# Shaping a nanobody against a tail tube protein

The starting design is a nanobody that sits on strands and loops of a Pseudomonadota tail tube protein, using its three CDR loops and part of its framework.

Target sequence: MSSTAYDSYLDDVLAGNITKGDTYYVMLVGSGYTENKGTHTKRSDITSEVSGTGYTAGGQAIVPTFTKDTTNHRVVVTFPQVAWANSTITARKAVYYKRRGGAASADELVCVDDFGADVSTSAGTFTLNATTITINTPA

Starting nanobody: EVQLVESGGGLVQAGGSLRLSCAASGSISNILVMGWYRQAPGKQRVVVASIQDDGTIYYSNSVKGRFTISRDNAKNTVYLQMNSLKPEDTAVYYCWLAKGPDSQYWGQGTQVTVSS

In silico complex, binder last:
Amino acid sequence: MSSTAYDSYLDDVLAGNITKGDTYYVMLVGSGYTENKGTHTKRSDITSEVSGTGYTAGGQAIVPTFTKDTTNHRVVVTFPQVAWANSTITARKAVYYKRRGGAASADELVCVDDFGADVSTSAGTFTLNATTITINTPA
Amino acid sequence: EVQLVESGGGLVQAGGSLRLSCAASGSISNILVMGWYRQAPGKQRVVVASIQDDGTIYYSNSVKGRFTISRDNAKNTVYLQMNSLKPEDTAVYYCWLAKGPDSQYWGQGTQVTVSS
């Protein structure tokens, strides 16, 4: 499992397009999606979203936490564990994004989690473990 | 460990109001966020509102303008004022908090029932 922030995330934070109190969502995608951290910037760039019982297109809302770590000179952004109960789905990656409530082309991306393999449920609970990204403040 | 105790649930007619509260005790230093989730029968537990340690507030679209979250840091207590209640708000409401990446805590839940 590996987590990759999209390059646009920091640009959108600096521009004020992504803030702590925004509505964040996490969506699940299949192995057909290959992230490009440099060129993917909006939810409209995401392909192969999962479908199946227990999953609603667009995913679900999630509340991140923000830890100022002055020992390691970073901010740690954590998306907590979430689950899809009573689901029959197969997913490879999770994509975290800001949801504005309109077109997918307006929704900024944050990060993507690659599970390293397909993960499936059959009338069961799909559990997405917590995901962390760091924003370092180098000397 | 953190213990969370919810109160204030109950039965109310549509259009009415309830105020939920949740007190945190135990290892309560460095709470980053407190909030409320709800779970309707047969549905998934979903976030309703949250409040960060710096005062940043989030509301789900279904409750914006009707619910107000607040936090008393001296008492380590989070409140949810629920106005203009609808039958769709019927659920078990869970207090929730996080202290860091792997430190999430949940209350036992309090039932809110909104009759038409």
């Amino acid at each position: 499992m590996s987590s990759t922030a999209y390059d646009s995330y920091l640009d959108d934070v600096l521009a004020g397009n992504i803030t702590k109190g925004d509505t964040y969502y996490v969506m699940l995608v299949g192995s057909g999606y290959t992230e490009n951290k440099g060129t993917h910037t909006k939810r409209s760039d995401i392909t192969s979203e999962v479908s199946g019982t227990g999953y609603t297109a667009g995913g679900q809302a999630i509340v991140p936490t923000f830890t100022k770590d002055t020992t390691n000179h970073r901010v740690v952004v954590t998306f907590p564990q979430v689950a899809w109960a009573n689901s029959t789905i197969t997913a490879r990656k999770a994509v975290y994004y800001k949801r504005r409530g309109g077109a997918a082309s307006a929704d900024e991306l944050v990060c993507v989690d690659d599970f390293g393999a397909d993960v499936s449920t059959s009338a069961g609970t799909f559990t997405l473990n917590a995901t962390t990204i760091t924003i370092n403040t180098p000397a | 460990e953190v213990q969370l105790v919810e109160s204030g649930g109950g039965l109310v007619q549509a259009g009415g109001s309830l105020r939920l509260s949740c007190a945190a005790s135990g290892s309560i230093s460095n709470i980053l966020v407190m909030g409320w989730y709800r779970q309707a029968p047969g549905k998934q537990r979903v976030v309703v509102a949250s409040i960060q340690d710096d005062g940043t507030i989030y509301y789900s679209n279904s409750v914006k303008g009707r619910f107000t979250i607040s936090r008393d840091n001296a008492k380590n207590t989070v409140y949810l004022q629920m106005n203009s209640l609808k039958p769709e708000d019927t659920a078990v409401y869970y207090c929730w908090l996080a202290k860091g990446p792997d430190s999430q805590y949940w209350g036992q839940g309090t039932q809110v029932t909104v009759s038409s």

Numbering is sequential along each chain, with no antibody scheme, and residues belong to the nanobody unless marked as the target's. Val47, Ser50, Tyr58 and Trp96 gather around target Val63. In CDR2, Gln52 hydrogen-bonds to the target backbone and Asp54 pairs with target Lys20, while CDR3 reaches target Thr78 and Pro80.

All structures and outcomes here are computed, so experiments might tell a different story. Each trial mutates the incumbent, the best design so far.

## Trial 1: V33T+S50F

Problem: Val33 in CDR1 rests on target Thr65, and Ser50 in CDR2 on target Val63. What happens with a hydroxyl at 33 and a ring at 50?

Solution: This is a far poorer predicted binder. No reliable pose emerges, possibly because phenylalanine crowds the interface.

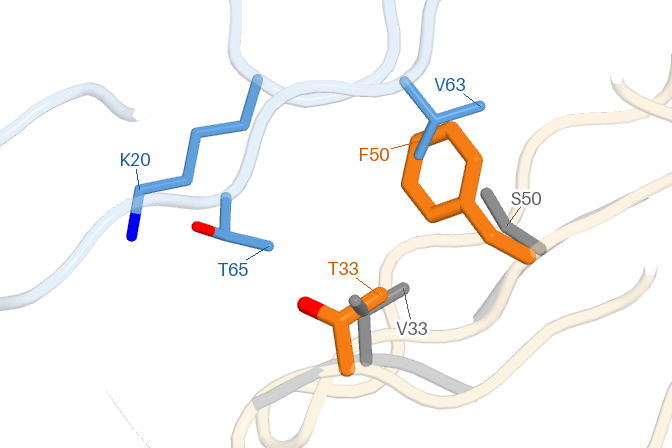
V33T+S50F, with old side chains gray, new ones orange, and target Lys20, Val63 and Thr65 blue. The close-ups each come from a single predicted structure, whose polar contacts are dashed; the text follows the consensus of the predictions, so the two can differ.

## Trial 2: V33T+Y58G

Problem: Tyr58 in CDR2 lies against target Thr23 and Val63. What if it loses its side chain while Val33 becomes threonine?

Solution: A far better predicted binder results and becomes the incumbent. Thr33 hydrogen-bonds to target Thr65, and the pose shifts: framework Tyr37 meets target Val63, while Gln44 reaches target Thr56 and bonds to the backbone of target Gly59. Removing the ring may permit this resettling, though neither mutation is isolated.

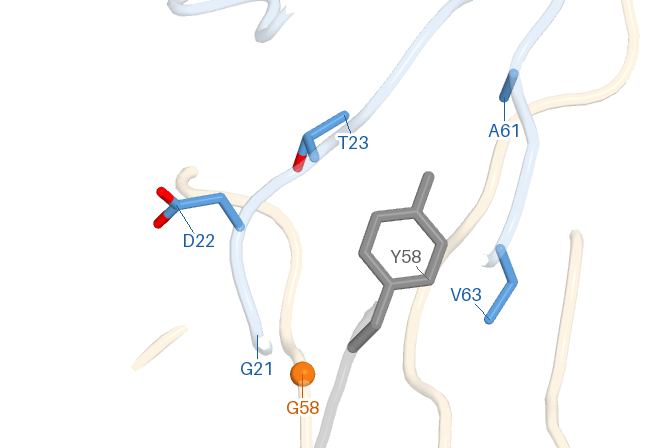
Y58G near target Gly21, Thr23 and Val63.

## Trial 3: A98V

Problem: Ala98 in CDR3 has no lasting target contact. Does a larger side chain matter?

Solution: It makes a better predicted binder, and A98V is kept. Val98 grazes target Thr65, perhaps filling a little space.

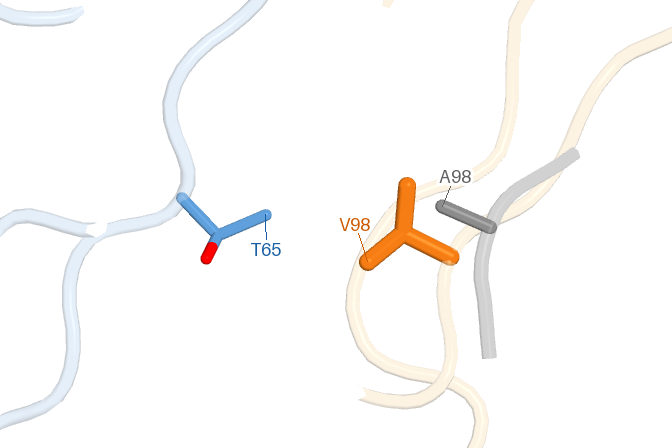
A98V beside target Thr65.

## Trial 4: S50T+I57L

Problem: Ser50 meets target Val63, and Ile57 in CDR2 brushes target Gly21. How do two conservative mutations fare?

Solution: The pair gives a poorer predicted binder. Both contacts persist, but Gln52 trades its backbone hydrogen bond from target Phe66 to target Lys20, suggesting that CDR2 is nudged.

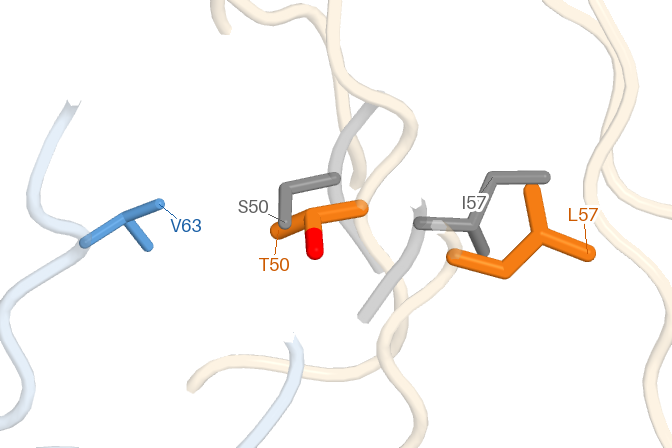
S50T+I57L with target Val63.

## Trial 5: Y59Q+W96F+V98S+Q104I

Problem: Tyr59 in CDR2 skims target Gly21 and Thr23. Trp96, Val98 and Gln104 touch target Val63, Thr65 and Pro80 respectively, and Gln104 also bonds to the backbone of target Gln81. What follows from replacing all four?

Solution: The design is a much poorer predicted binder. Although Pro101 gains target Ala130, Ser98 loses contact and Ile104 lacks the hydrogen bond. Either loss, or the smaller ring at 96, could contribute.

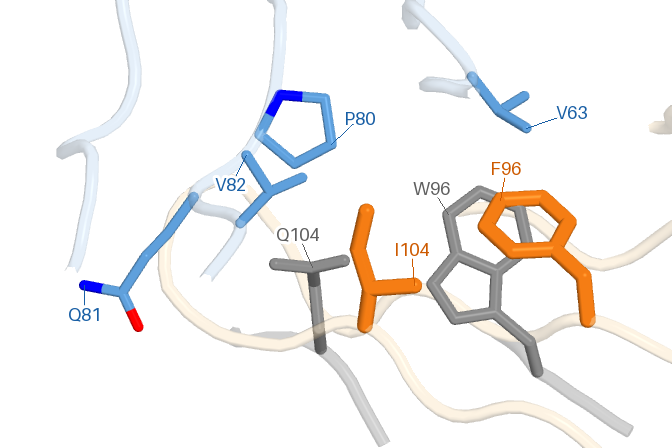
Q104I and W96F with target Val63, Pro80 and Gln81.

## Trial 6: I57L

Problem: Ile57 only brushes target Gly21. What does moving its branch point do?

Solution: Leucine yields a poorer predicted binder. Its own contact is unchanged, but Gln44 leaves target Thr56 and Gln52 loses its bond to target Phe66, so the effect seems indirect.

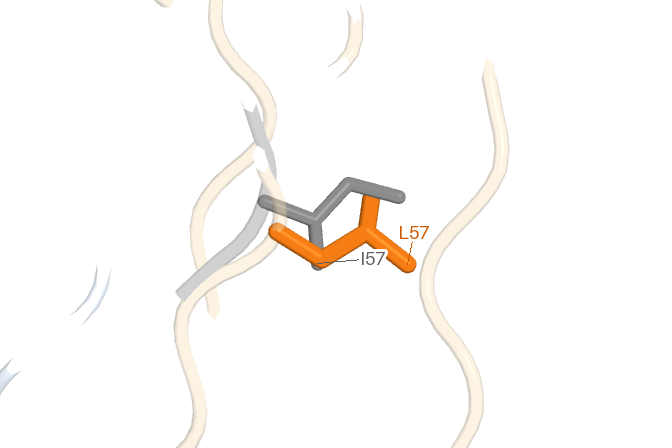
I57L, with no target residue near enough to draw.

## Trial 7: S50T

Problem: Ser50 sits against target Val63. What does one extra methyl group do?

Solution: It produces a far poorer predicted binder. Thr50 keeps the contact, but Gln52's bond to target Phe66 disappears, so space here is probably tight. The contacts do not explain why the loss is milder alongside I57L.

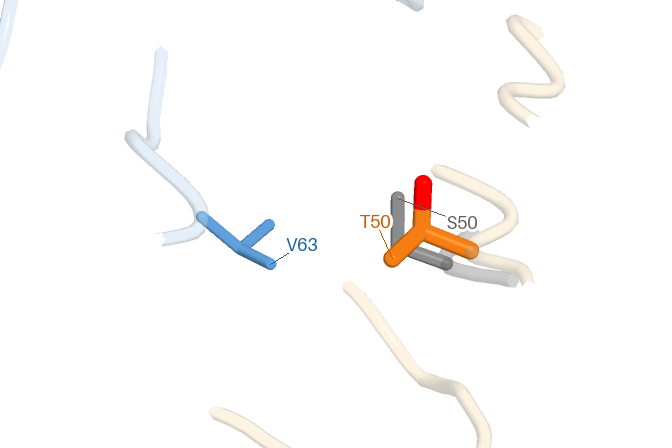
S50T beside target Val63.

## Trial 8: S50T+Y59N

Problem: Tyr59 lightly touches target Gly21 and Thr23. How does a smaller, polar asparagine combine with S50T?

Solution: Again the result is a much poorer predicted binder than the incumbent. Contacts with target Thr56 and Thr78 and the bond to target Phe66 are lost. S50T alone may account for the outcome.

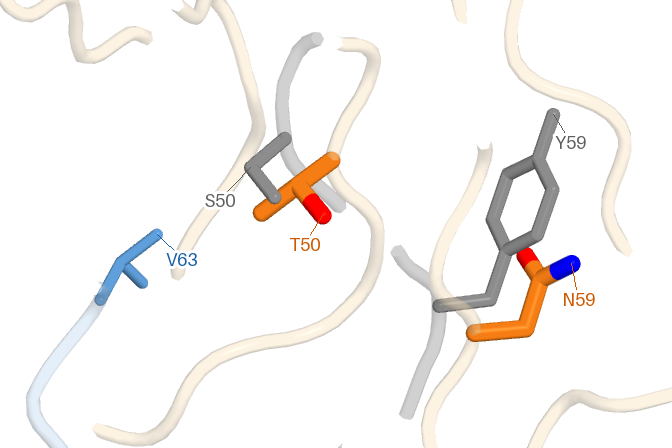
Y59N and S50T with target Val63.

## Trial 9: T33S+S50T+I57Q+G58Y

Problem: Thr33 now grazes target Val63 and Thr65, Ser50 meets target Val63, and Ile57 and Gly58 skim target Gly21. What if tyrosine returns amid three other mutations?

Solution: The combination is a far poorer predicted binder. Tyr58 regains its old partners, the pose shifts, Tyr37 leaves target Val63, and Gln44 moves to target Trp84 and Ala85. The ring may obstruct the incumbent's pose, although S50T is also suspect.

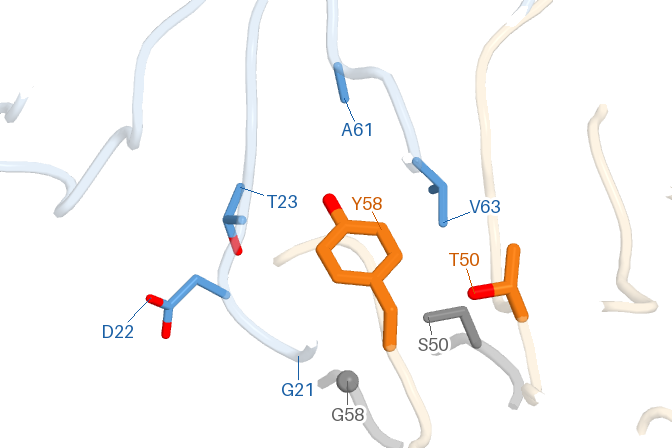
G58Y and S50T near target Gly21, Thr23 and Val63.

## Trial 10: P101R

Problem: Pro101 in CDR3 rests on target Thr78. How does a long, positive side chain compare?

Solution: Arginine makes a far poorer predicted binder. It adds contact with target Val76 and bonds through its backbone to target Thr65, but approaches target Arg74. Charge repulsion, plus lost interactions with target Thr56 and Phe66, may outweigh the gains in this setting.

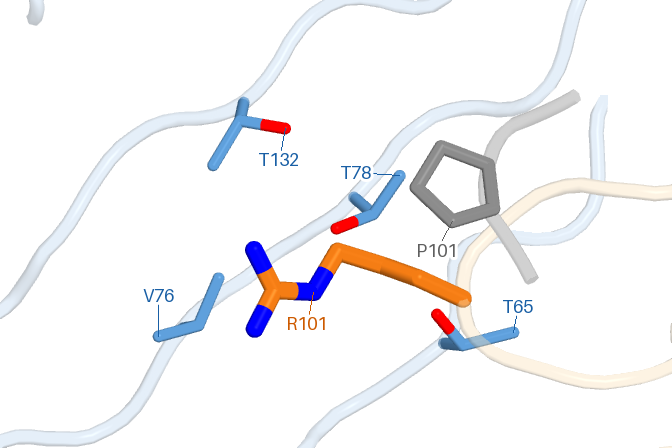
P101R near target Thr65, Val76 and Thr78, with the old binder overlaid on the new pose.

## Trial 11: S50I

Problem: Ser50's partner, target Val63, is hydrophobic. Would isoleucine suit it?

Solution: No, this is a much poorer predicted binder, with no dependable pose. As with threonine and phenylalanine, bulk is the likely obstacle.

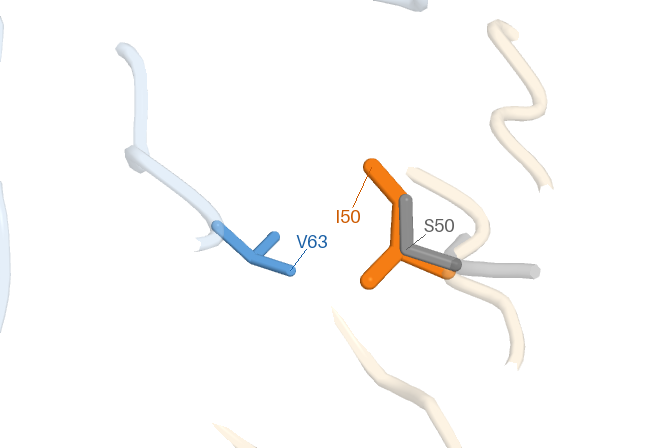
S50I beside target Val63.

## Trial 12: S50T+Y59M

Problem: What if flexible methionine replaces Tyr59, near target Gly21 and Thr23, alongside S50T?

Solution: A far poorer predicted binder emerges. Met59 skims only target Gly21, and the target Thr56 contact and Phe66 bond go. Thr50 is again a plausible cause.

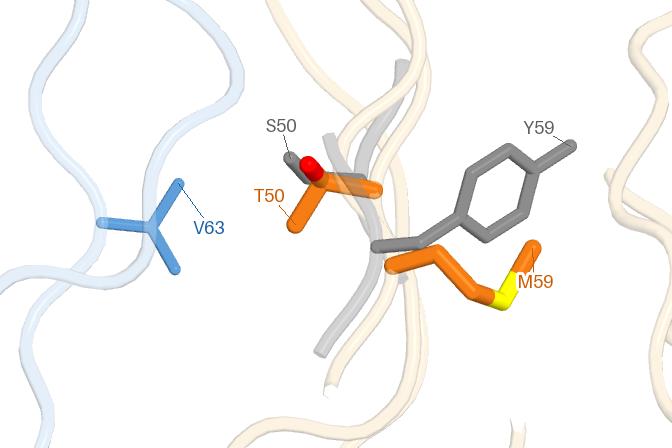
S50T+Y59M with target Val63.

## Trial 13: Q52E

Problem: Gln52 lies against target Phe66 and hydrogen-bonds to its backbone. Can similarly shaped glutamate serve?

Solution: The mutant is a far poorer predicted binder and cannot be placed reliably. Glutamate adds charge and lacks the amide donor, which a backbone carbonyl here probably needs.

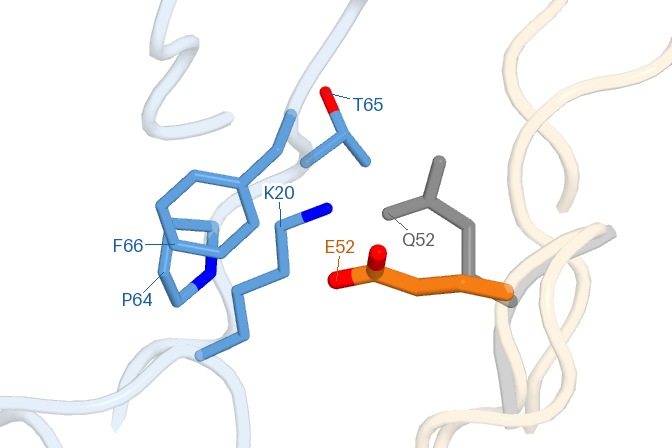
Q52E among target Lys20, Pro64, Thr65 and Phe66.

## Trial 14: L32S+T33A+I57L+P101R

Problem: In CDR1, Leu32 presses on target Thr65 and Thr33 grazes it. What happens when both shrink, together with I57L near target Gly21 and P101R at target Thr78?

Solution: Together they make a better predicted binder, and all four enter the incumbent. Arg101 makes the same contacts as in trial 10, still near target Arg74. Asp102 now meets target Thr78 and Pro80, Gln52 switches its backbone bond from target Phe66 to Pro64, and Gln44 leaves target Thr56. Since I57L and P101R each lose alone, the smaller CDR1 residues may give the loops room to accommodate them.

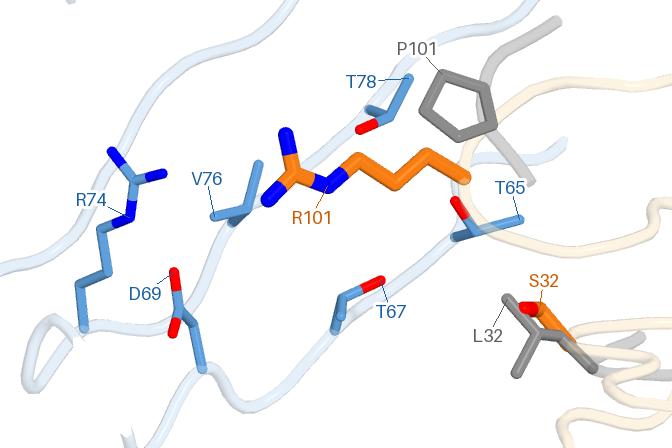
P101R and L32S near target Thr65, Arg74, Val76 and Thr78, with the old binder overlaid on the new pose.

## Trial 15: D54S+T56V+G58A+R101K

Problem: Asp54 forms a salt bridge with target Lys20, which Thr56 also touches. Gly58 skims target Gly21, and Arg101 lies across target Val76 and Thr78. What comes of changing all four?

Solution: The outcome is a far poorer predicted binder without a trustworthy pose. Removing the charge opposite target Lys20 is one possible cause among several.

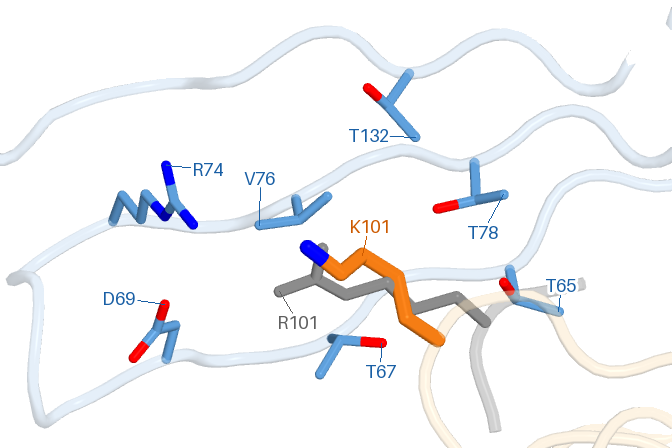
R101K near target Thr65, Arg74, Val76 and Thr78.

## Trial 16: D54G+G100E

Problem: Asp54 pairs with target Lys20, while Gly100 in CDR3 brushes target Thr65. What if the negative charge moves between loops?

Solution: This gives a much poorer predicted binder. Neither new residue holds a contact, Ser50 leaves target Val63, and Asp102 leaves target Thr78 and Pro80. Both trials that remove Asp54 suggest the salt bridge matters, though neither isolates it.

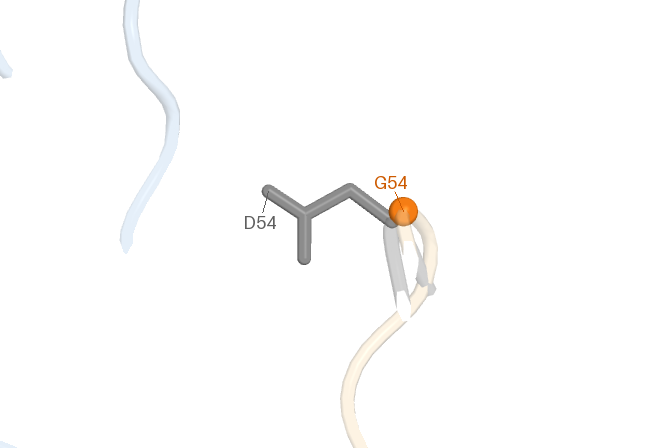
D54G, with the old binder overlaid on the new pose and no target residue near enough to draw.

## The resulting design

The overall best comes from trial 14: EVQLVESGGGLVQAGGSLRLSCAASGSISNISAMGWYRQAPGKQRVVVASIQDDGTLGYSNSVKGRFTISRDNAKNTVYLQMNSLKPEDTAVYYCWLVKGRDSQYWGQGTQVTVSS

It carries L32S+V33A+I57L+Y58G+A98V+P101R and is a far better predicted binder than the start, with a confidently modelled interface.

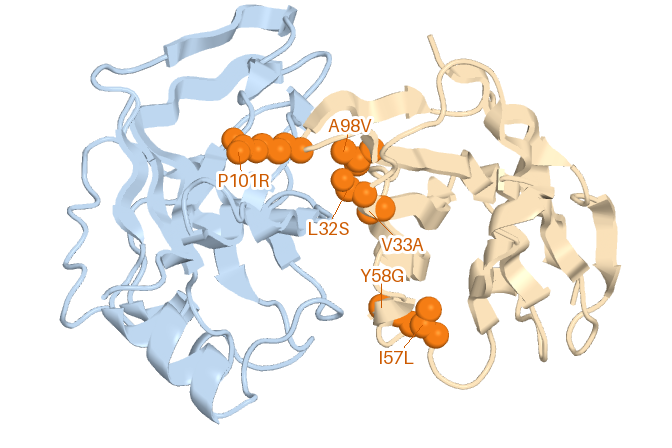
The whole complex, with the target pale blue, the binder pale orange and side chains that differ from the start as orange spheres.

## What this target wants

The predictions favor hydrophobic Tyr37, Val47 and Trp96 around target Val63, with a small serine at 50 and, probably, glycine at 58. Near target Thr65 they favor valine at 98. Arginine at 101 and leucine at 57 succeed only in combination with small residues at 32 and 33.

Polar side chains surround this core. Gln44, Gln52, Asn61 and Gln104 bond to the backbone of target Gly59, Pro64, Arg100 and Gln81 respectively, while acidic Asp54 pairs with target Lys20.

The predictions argue against enlarging position 50, placing an acid at 52, or making I57L or P101R alone. Less directly, they discourage removing Asp54 or restoring the ring at 58.